The starting design is a 120-residue nanobody that the model cannot place on its target with any confidence, so it begins with no dependable contacts. The target is RelE, the toxin of a bacterial addiction module. Every structure and binding outcome described here comes from prediction, not from measurement.

Target sequence: MDEGRTRAVTPAWAVEFHEDSDADCPVRDFLDALDRRRAKIVAVIGLLAERGPTLPFPYSSHVRGKVRELRAHYGKERYRVLYFAAPDGVFVLLHALRKSSSEIPEGDVRIAEGRMKRYLEQREGG

Starting nanobody: QVKLQQSGGGLVQPGGSLRLSCAASESISRSNPMGWYRQAPGNQRELVATIFGGYIIYYADSVKGRFTISRDNAKNTVYLQMNNLEPGDTAVYYCNLRRFLGAGDYYDYWGQGTQVTVSS

Predicted complex (target, then binder):
């Protein structure tokens, strides 16, 4: 009982929910629609906040370009949160889904990529 | 400079309850953790609970099931509901705001401290 498993977890990495507007926060909306399943997904988001870039498989995996996935399950149900590491070191949660096939659908990946582009454009204009 | 104003501590018998509050002097992003640490005499300051993003909550093992952290972003306030208090919970409780500076670096702001005493 001398590893981090028994210690209080202290977030060391910023995690941000992407918003297209104050009322349009898709990952939060996805989580709000869940009940008992939510805790499993939130736990993996917490691991990202603790471990940052060192979060290993099976919790995180590459998807395409800069887009990565957080991986959670509830029983046999598989959940994914698509995210990226922004240049300022913030991990930005872009899109969440319940996975029903072996691969993340192209449409979901493109949604995440579009949100990432909008996030980065907001920073360049700022 | 953000200021954190705490309230709500006091003296309580074992098994009792208290609620701590901490208000930030300005609007704070949900991305930045707010939380509670505590320090008993002779001990290091330890994390009790932290919350960020509205959903990500950590508790020390010693308080799980008894303490509940919550955050009202509109009021820039974090709360700690402490139930079934034990003498081992006696400590000064400090509100914390952690601002991330990037690349794993951060700056911590601290409240003034609130004494909680659980007398046997």
């Amino acid at each position: 009982m001398d590893e981090g498993r028994t210690r209080a977890v202290t977030p060391a990495w910023a995690v941000e929910f992407h918003e297209d507007s104050d009322a349009d926060c898709p990952v939060r909306d996805f989580l709000d629609a869940l009940d008992r399943r939510r805790a499993k997904i939130v736990a993996v988001i917490g691991l990202l906040a603790e471990r940052g870039p060192t979060l290993p498989f099976p919790y995180s995996s590459h998807v395409r370009g800069k887009v990565r996935e957080l991986r959670a399950h509830y029983g046999k149900e598989r959940y994914r949160v698509l995210y990226f590491a922004a240049p300022d070191g913030v991990f930005v949660l872009l899109h969440a889904l319940r996975k029903s096939s072996s691969e993340i659908p192209e449409g979901d990946v493109r949604i995440a990529e579009g949100r990432m582009k909008r996030y980065l454009e907001q920073r360049e204009g700022g | 400079q953000v200021k954190l104003q705490q309230s709500g501590g006091g003296l309580v018998q074992p098994g009792g309850s208290l609620r701590l509050s901490c208000a930030a002097s300005e609007s704070i992003s949900r991305s930045n953790p707010m939380g509670w640490y505590r320090q008993a005499p002779g001990n290091q300051r330890e994390l009790v609970a932290t919350i960020f993003g509205g959903y990500i909550i950590y508790y020390a093992d010693s308080v799980k099931g008894r303490f509940t952290i919550s955050r009202d972003n509109a009021k820039n306030t974090v709360y700690l509901q402490m139930n079934n208090l034990e003498p081992g919970d006696t400590a000064v409780y400090y509100c914390n705001l952690r601002r991330f500076l990037g690349a794993g670096d951060y700056y911590d702001y601290w409240g003034q401290g609130t004494q909680v005493t659980v007398s046997s």

Residues are numbered sequentially along each chain, without an antibody numbering scheme. All swaps are in the nanobody, or binder. Each candidate is built on and compared with the template, the best design up to that point.

## Candidate 1

What happens with A103P and Y106F, both in CDR3?

Result: The candidate is superior by the score and becomes the template. A defined pose appears, with binder P103 against target G89 and binder F106 against target A12. Proline may stiffen the loop, and phenylalanine, lacking tyrosine's hydroxyl, may suit a small nonpolar neighbor. The two swaps cannot be credited separately.

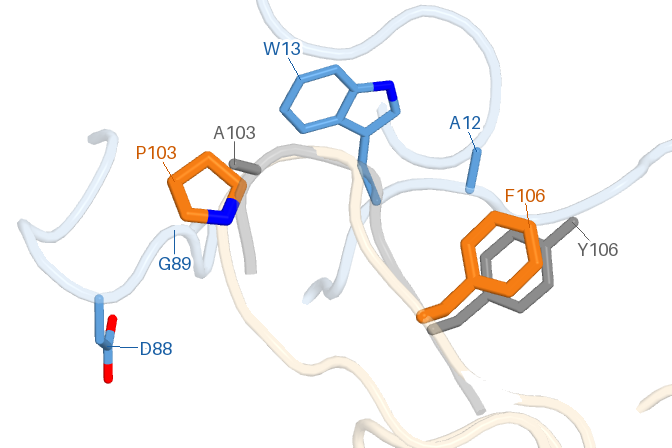
A103P and Y106F near target A12, W13, D88 and G89, with old side chains gray, new ones orange and target residues blue. Here and below, any dashes link polar atoms that lie close in one sampled model; the text follows the consensus of the predictions, so the two can differ.

## Candidate 2

How does the design respond to G53L and Y55L in CDR2?

Result: Predicted binding is improved, and both leucines are carried forward. Binder G53 only grazed target V15 and F17, whereas L53 rests on both. At binder position 55, tyrosine lay against target F17, R28 and L31; leucine keeps L31 and reaches V42 and I45.

The pose shifts, bringing binder F52 onto target V15 and binder I57 onto target P11, while binder S31 and Y58 leave target E16 and V9, respectively. A better fit to this hydrophobic surface plausibly explains the pair's gain.

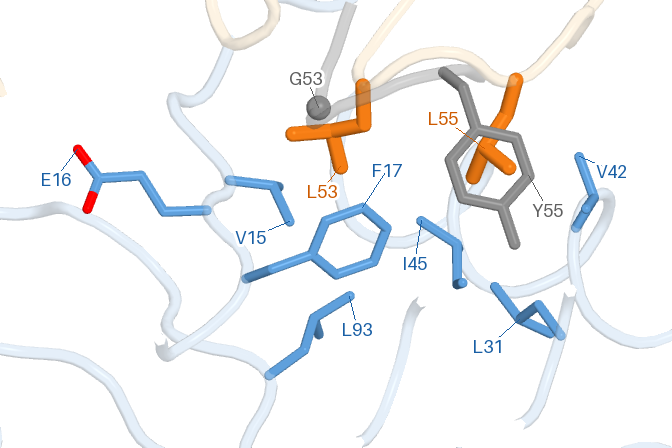
G53L and Y55L with target V15, F17, L31, V42 and I45.

## Candidate 3

What follows from S31F in CDR1 with F100Y and L101I in CDR3?

Result: Predicted binding is sharply reduced, and no reliable pose remains. In the template, binder S31 brushes target V15 and E16, binder L101 has no lasting contact, and binder F100 lies along target P11, A12, W13 and A14. A hydroxyl added to that well-used ring could be hard to accommodate, but so could the bulk at position 31.

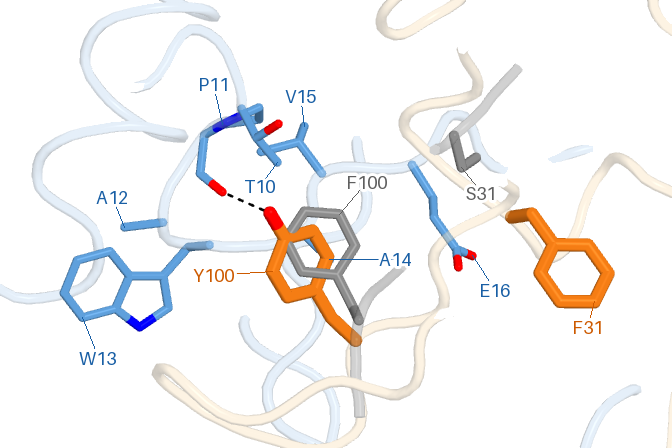
S31F and F100Y with target T10 through E16.

## Candidate 4

What do P33Q in CDR1 and F52Y in CDR2 do together?

Result: The candidate is far inferior by the score. Binder position 33 moves its contact from target P11 to T10. Binder Y52 keeps phenylalanine's contacts with target P11 and V15, loses A49, and hydrogen bonds to the backbone of W13 and V15.

Binder S31 gains target E16, and binder L55 trades target V42 for F17. Meanwhile, target P11 loses both its packing with binder I57 and its backbone hydrogen bond from binder R98. The new hydrogen bonds apparently do not repay the disturbance.

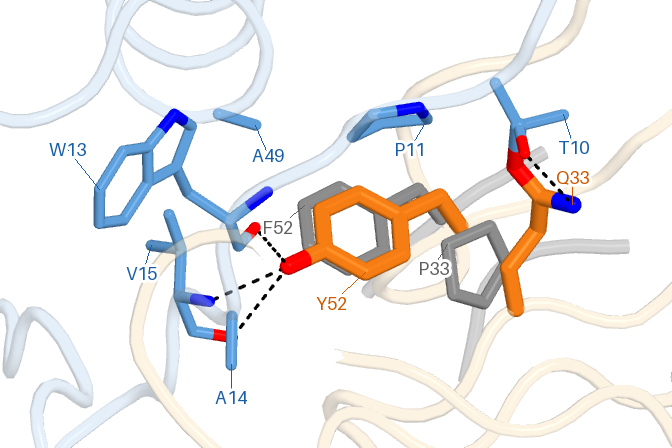
P33Q and F52Y with target T10, P11, W13, V15 and A49.

## Candidate 5

How do F52L and Y58L in CDR2 compare with the template?

Result: The pair is predicted to diminish binding. Binder F52 spanned target P11, V15 and A49, but the smaller leucine reaches only P11. Binder L58 skims target V9, P11, V42 and G46, where tyrosine had no stable contact.

In the shifted pose, binder L55 exchanges target V42 for F17 and R28, binder I56 picks up V42, and binder I57 leaves target P11. The light new contacts may be poor compensation for the ring's reach at position 52.

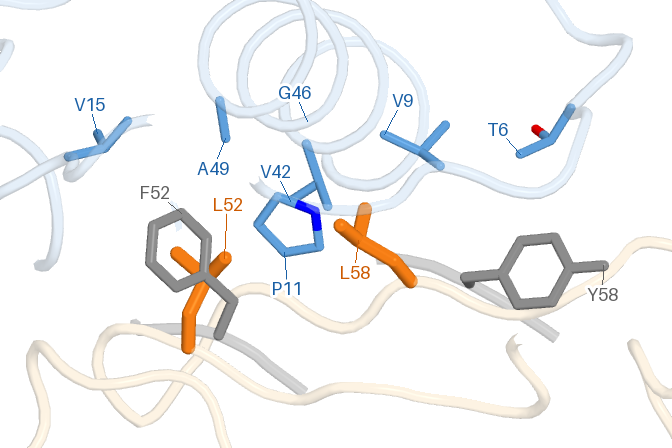
F52L and Y58L with target V9, P11, V15, V42, G46 and A49.

## Candidate 6

What is the effect of I57T alone in CDR2?

Result: Predicted binding is essentially unchanged, and the template stays. The smaller, more polar threonine gives up isoleucine's contact with target P11. As the pose shifts, binder F52 leaves target V15, but binder Y37 hydrogen bonds to target T10, and binder L47 and L53 meet target A8 and E16, respectively. Gains and losses seem to balance, suggesting that the isoleucine contact is dispensable.

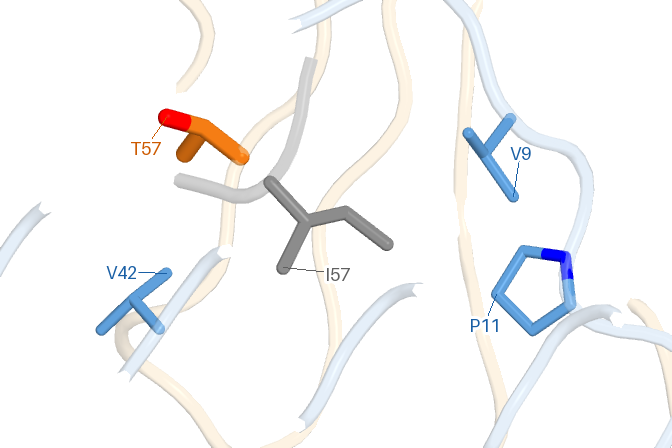
I57T with target V9, P11 and V42.

## Candidate 7

What comes of L53Y in CDR2 with R98H in CDR3?

Result: Predicted binding drops steeply, and the model no longer settles on a pose. Binder L53 had covered target V15 and F17, and binder R98 had hydrogen bonded to the backbone of target P11. Tyrosine may be too large for the first site, and histidine too short for the second. Either could be responsible.

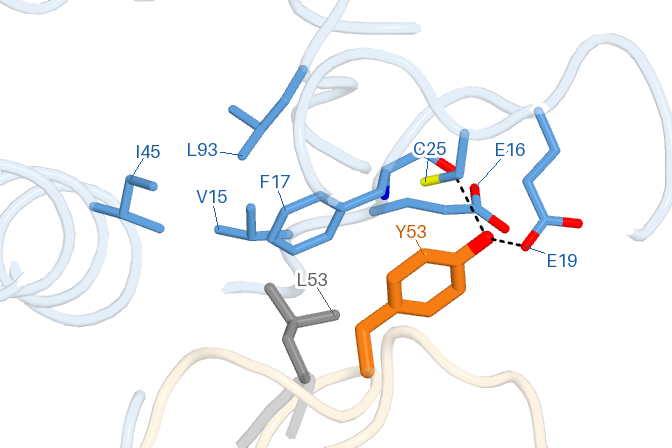
L53Y with target V15, E16, F17 and E19.

## Candidate 8

How does F106E in CDR3 play out?

Result: This single swap is predicted to diminish binding greatly, leaving no trustworthy pose. Binder F106 sat against target A12, whose methyl group offers nothing to offset a charge. The loss can be assigned to this position, which likely needs a nonpolar side chain.

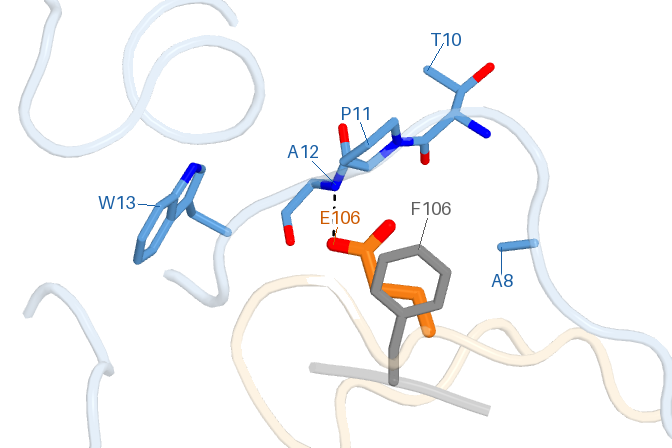
F106E with target T10, P11, A12 and W13.

## Candidate 9

What does G104I in CDR3 do?

Result: The candidate is inferior by the score. Binder G104 lightly touched target A12 and W13, and isoleucine now packs against W13. Binder Y37 also gains a hydrogen bond to target T10, binder L47 meets target A8, and binder P103 forms a backbone hydrogen bond with target A14.

These added contacts do not explain the decline. One possibility is that the loop needs a backbone shape that glycine adopts more easily than branched isoleucine.

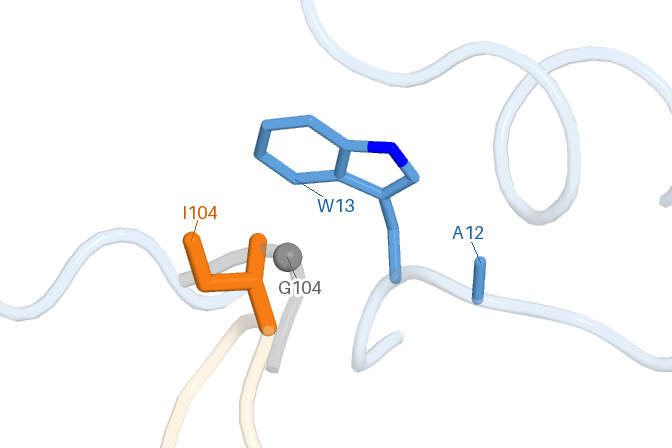
G104I with target A12 and W13.

## Candidate 10

Where do T50L in CDR2 and P103S in CDR3 lead?

Result: Predicted binding is much reduced. Binder T50 had rested on target P11, and binder P103 on target D88 and G89. In a shifted pose, their replacements merely graze target R38 and target Y59, respectively. Binder F52 and F100 both lose target P11, and F100 also loses target A12. Extra bulk at position 50 or a looser CDR3 could have displaced the binder.

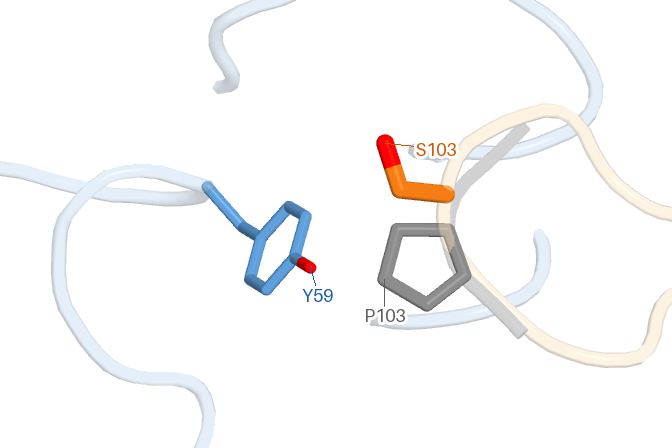
P103S with target Y59, the old binder laid onto the new pose.

## Candidate 11

What happens when CDR2 takes G54E, Y58M and Y59L?

Result: The trio is predicted to boost binding and enters the template. None of the old residues held a consistent contact. Now binder E54 forms a salt bridge with target R28, binder M58 lies against target P11 and G46, and binder L59 brushes target A8.

The pose shifts: binder L53 adds target E16, and binder I56 settles on target V42 and I45. Binder F52, L55 and I57 lose target V15, V42 and P11, respectively. Charge pairing and methionine's flexible reach are both plausible contributors, though this candidate cannot separate them.

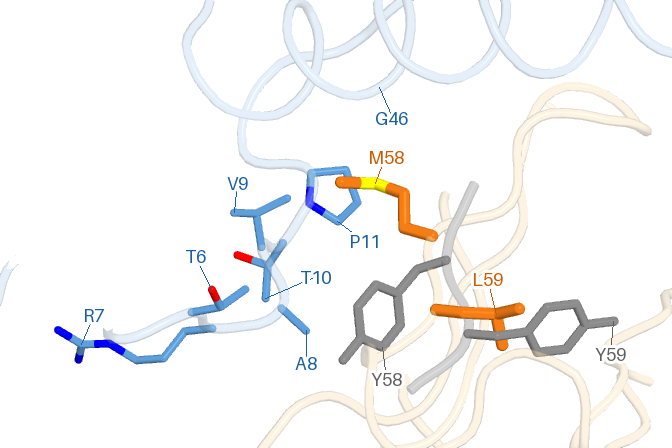
Y58M and Y59L with target A8, V9, P11 and G46.

## Candidate 12

How do T50K and M58L in CDR2 fare alongside P103F in CDR3?

Result: By the score, the candidate is far inferior. Binder K50 loses threonine's contact with target P11. Binder L58 only skims target G46 and E50, where methionine packed on P11 and G46. Binder F103 trades target G89 for P87, keeping D88 and adding a backbone hydrogen bond to it.

Binder L47 also leaves target T10, and binder F100 leaves target P11. The loss of cover around P11 probably outweighs anything the new ring adds.

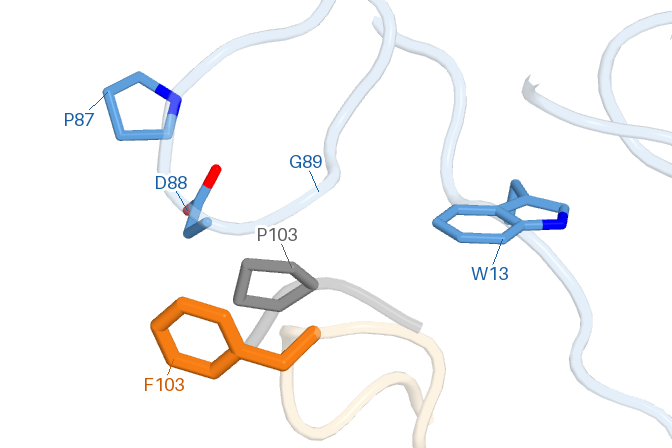
P103F with target W13, P87, D88 and G89.

## Candidate 13

What does T50N in CDR2 change by itself?

Result: Predicted binding holds about level, so the template keeps threonine. Packing against target P11 gives way to a hydrogen bond with target T10, apparently an even exchange. This position can accept another small polar side chain.

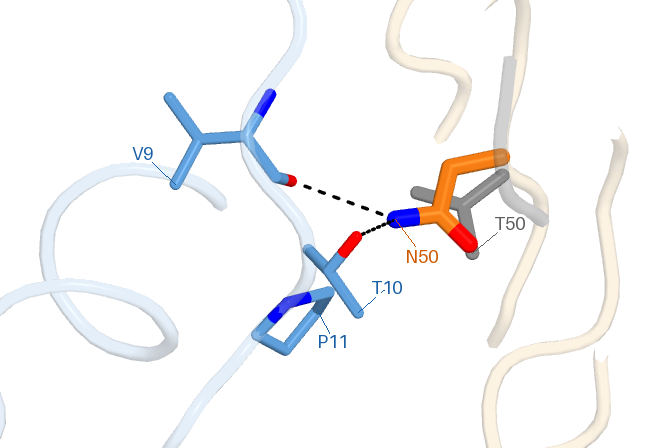
T50N with target V9, T10 and P11.

## Candidate 14

What is the outcome of L101T in CDR3?

Result: Predicted binding is improved, and T101 joins the template. Neither leucine nor threonine makes a persistent contact with the target, so the contacts offer no explanation. Threonine might be more comfortable in solvent or favor a useful loop shape.

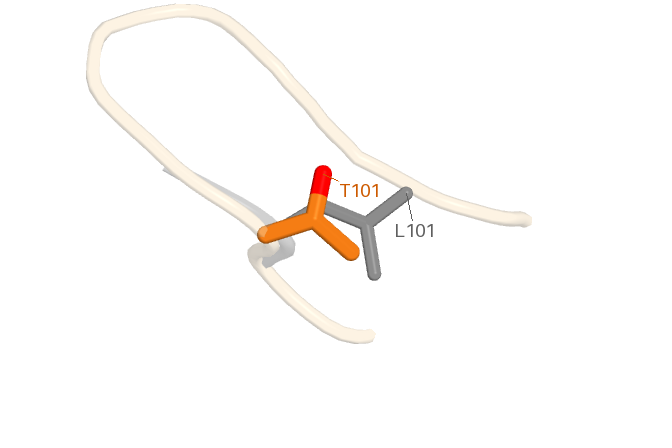
L101T, with no target residue close enough to be drawn.

## Candidate 15

What follows from S29V and R30K in CDR1 with P103I in CDR3?

Result: These swaps are predicted to diminish binding substantially. The pose shifts, and binder position 29 loses its faint contact with target E16. Binder R30 had packed on target F17 and formed a salt bridge with target E19; lysine does neither, yet remains near the like charge of target R28. Binder I103 keeps target G89 but exchanges D88 for W13.

Retaining a repulsion while losing a salt bridge looks costly, although the missing proline may matter too.

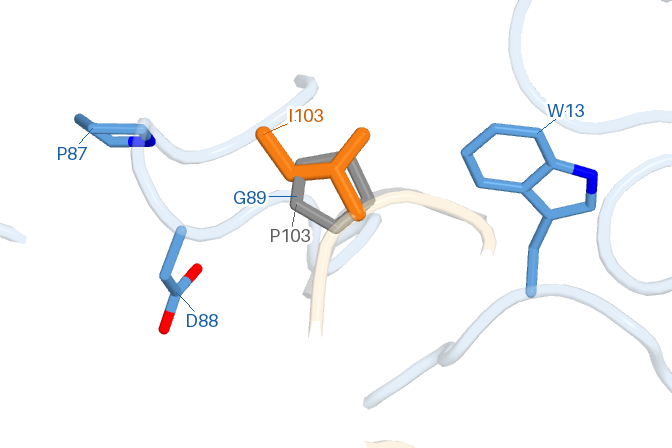
P103I with target W13, P87, D88 and G89.

## Candidate 16

How does the design respond to I56E in CDR2 and R98W in CDR3?

Result: Predicted binding is heavily reduced, with no dependable pose. Binder I56 had lain against target V42 and I45, a hydrophobic patch unlikely to welcome glutamate. Binder R98 had packed on target T10 and hydrogen bonded to the backbone of T10 and P11, an arrangement rigid tryptophan would struggle to copy. Either swap could account for the loss.

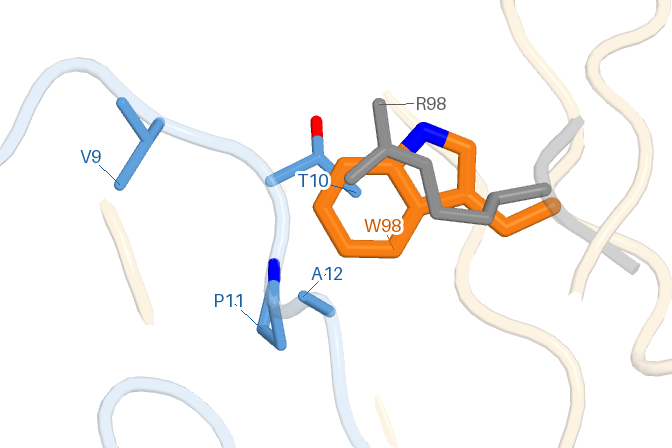
R98W with target V9 through A12, the variant laid onto the earlier design's pose.

## Candidate 17

What do L53Y in CDR2 and G102D in CDR3 produce?

Result: The candidate is far inferior by the score and cannot be placed confidently. Binder L53 had covered target V15, E16 and F17. Binder G102 had just touched target D88, so aspartate there could set two negative charges side by side. Both candidates containing L53Y lose their pose, which casts suspicion on tyrosine, but each carries a second swap.

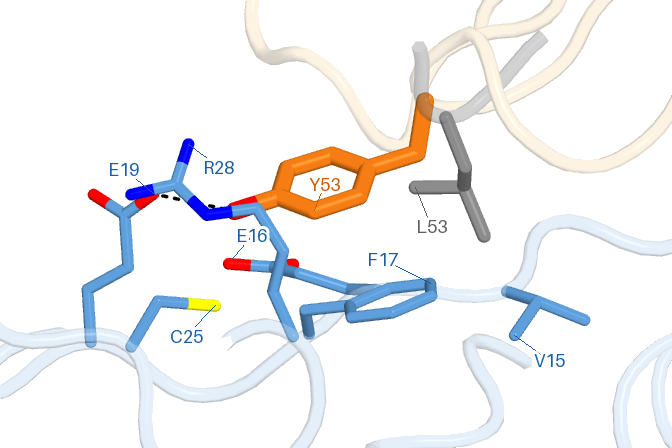
L53Y with target V15, E16, F17, E19 and R28.

## Candidate 18

What happens with L59Y, which restores the starting residue in CDR2?

Result: Predicted binding is reduced. Binder L59 has no regular contact in the current template, and tyrosine only grazes target A8. This isolated reversal supports leucine at the position, though the contacts do not show why.

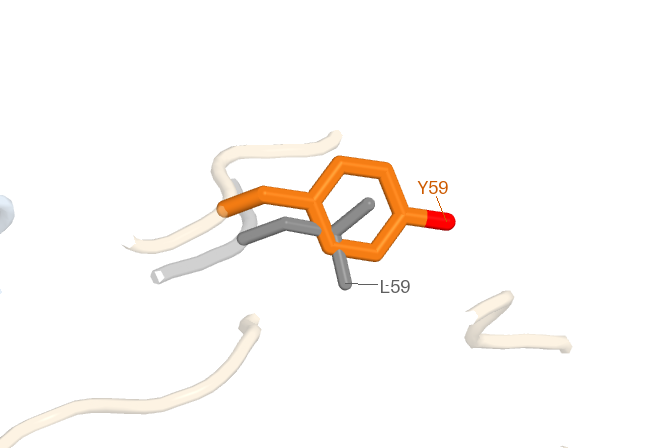
L59Y, with no target residue near enough to be drawn.

## The best design and what the target wants

The best design is candidate 14, which carries G53L, G54E, Y55L, Y58M, Y59L, L101T, A103P and Y106F. It is far superior to the start by the score and has a confidently predicted interface.

Final nanobody: QVKLQQSGGGLVQPGGSLRLSCAASESISRSNPMGWYRQAPGNQRELVATIFLELIIMLADSVKGRFTISRDNAKNTVYLQMNNLEPGDTAVYYCNLRRFTGPGDFYDYWGQGTQVTVSS

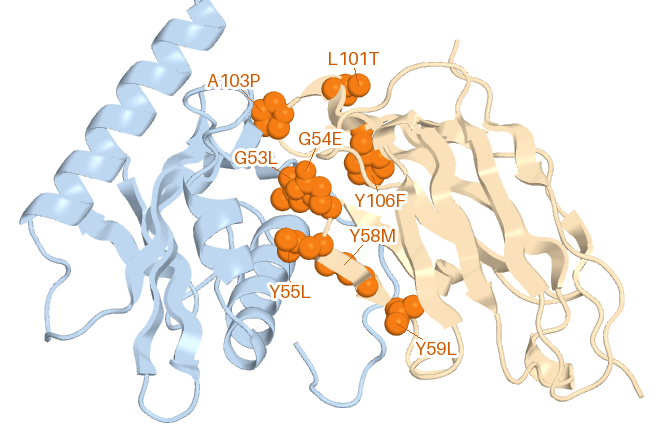
The whole final complex, with the target pale blue, the binder pale orange and side chains that differ from the start as orange spheres.

The predictions favor close cover of the target stretch from T10 to A14. Binder F100 runs along P11 to A14, binder F52 and M58 also meet P11, and binder F106 rests on A12. Amid this nonpolar packing, binder R98 supplies a long hydrogen bond donor for the backbone of target T10 and P11. Binder P33 and Y37 also engage target T10, while framework residues L47 and D61 reach target A8/V9 and T6, respectively.

Nearby, the predictions favor aliphatic side chains: binder L53 on target V15 to F17, binder L55 on target V42, and binder I56 on target V42 and I45. Complementary charges accompany them, with binder R30 pairing with target E19 and binder E54 with target R28. In CDR3, the preferred loop has proline at 103 against target D88 and G89, threonine at 101 and glycine at 104. Leucine is preferred to tyrosine at binder position 59, while asparagine at 50 and threonine at 57 are tolerated.

The clearest swaps to avoid are glutamate at binder position 106 and isoleucine at 104, each predicted to weaken binding on its own. Evidence from combined swaps also argues, less firmly, against tyrosine at 52, 53 or 100, long side chains at 50, acids at 56 or 102, and replacing R30, M58, R98 or P103.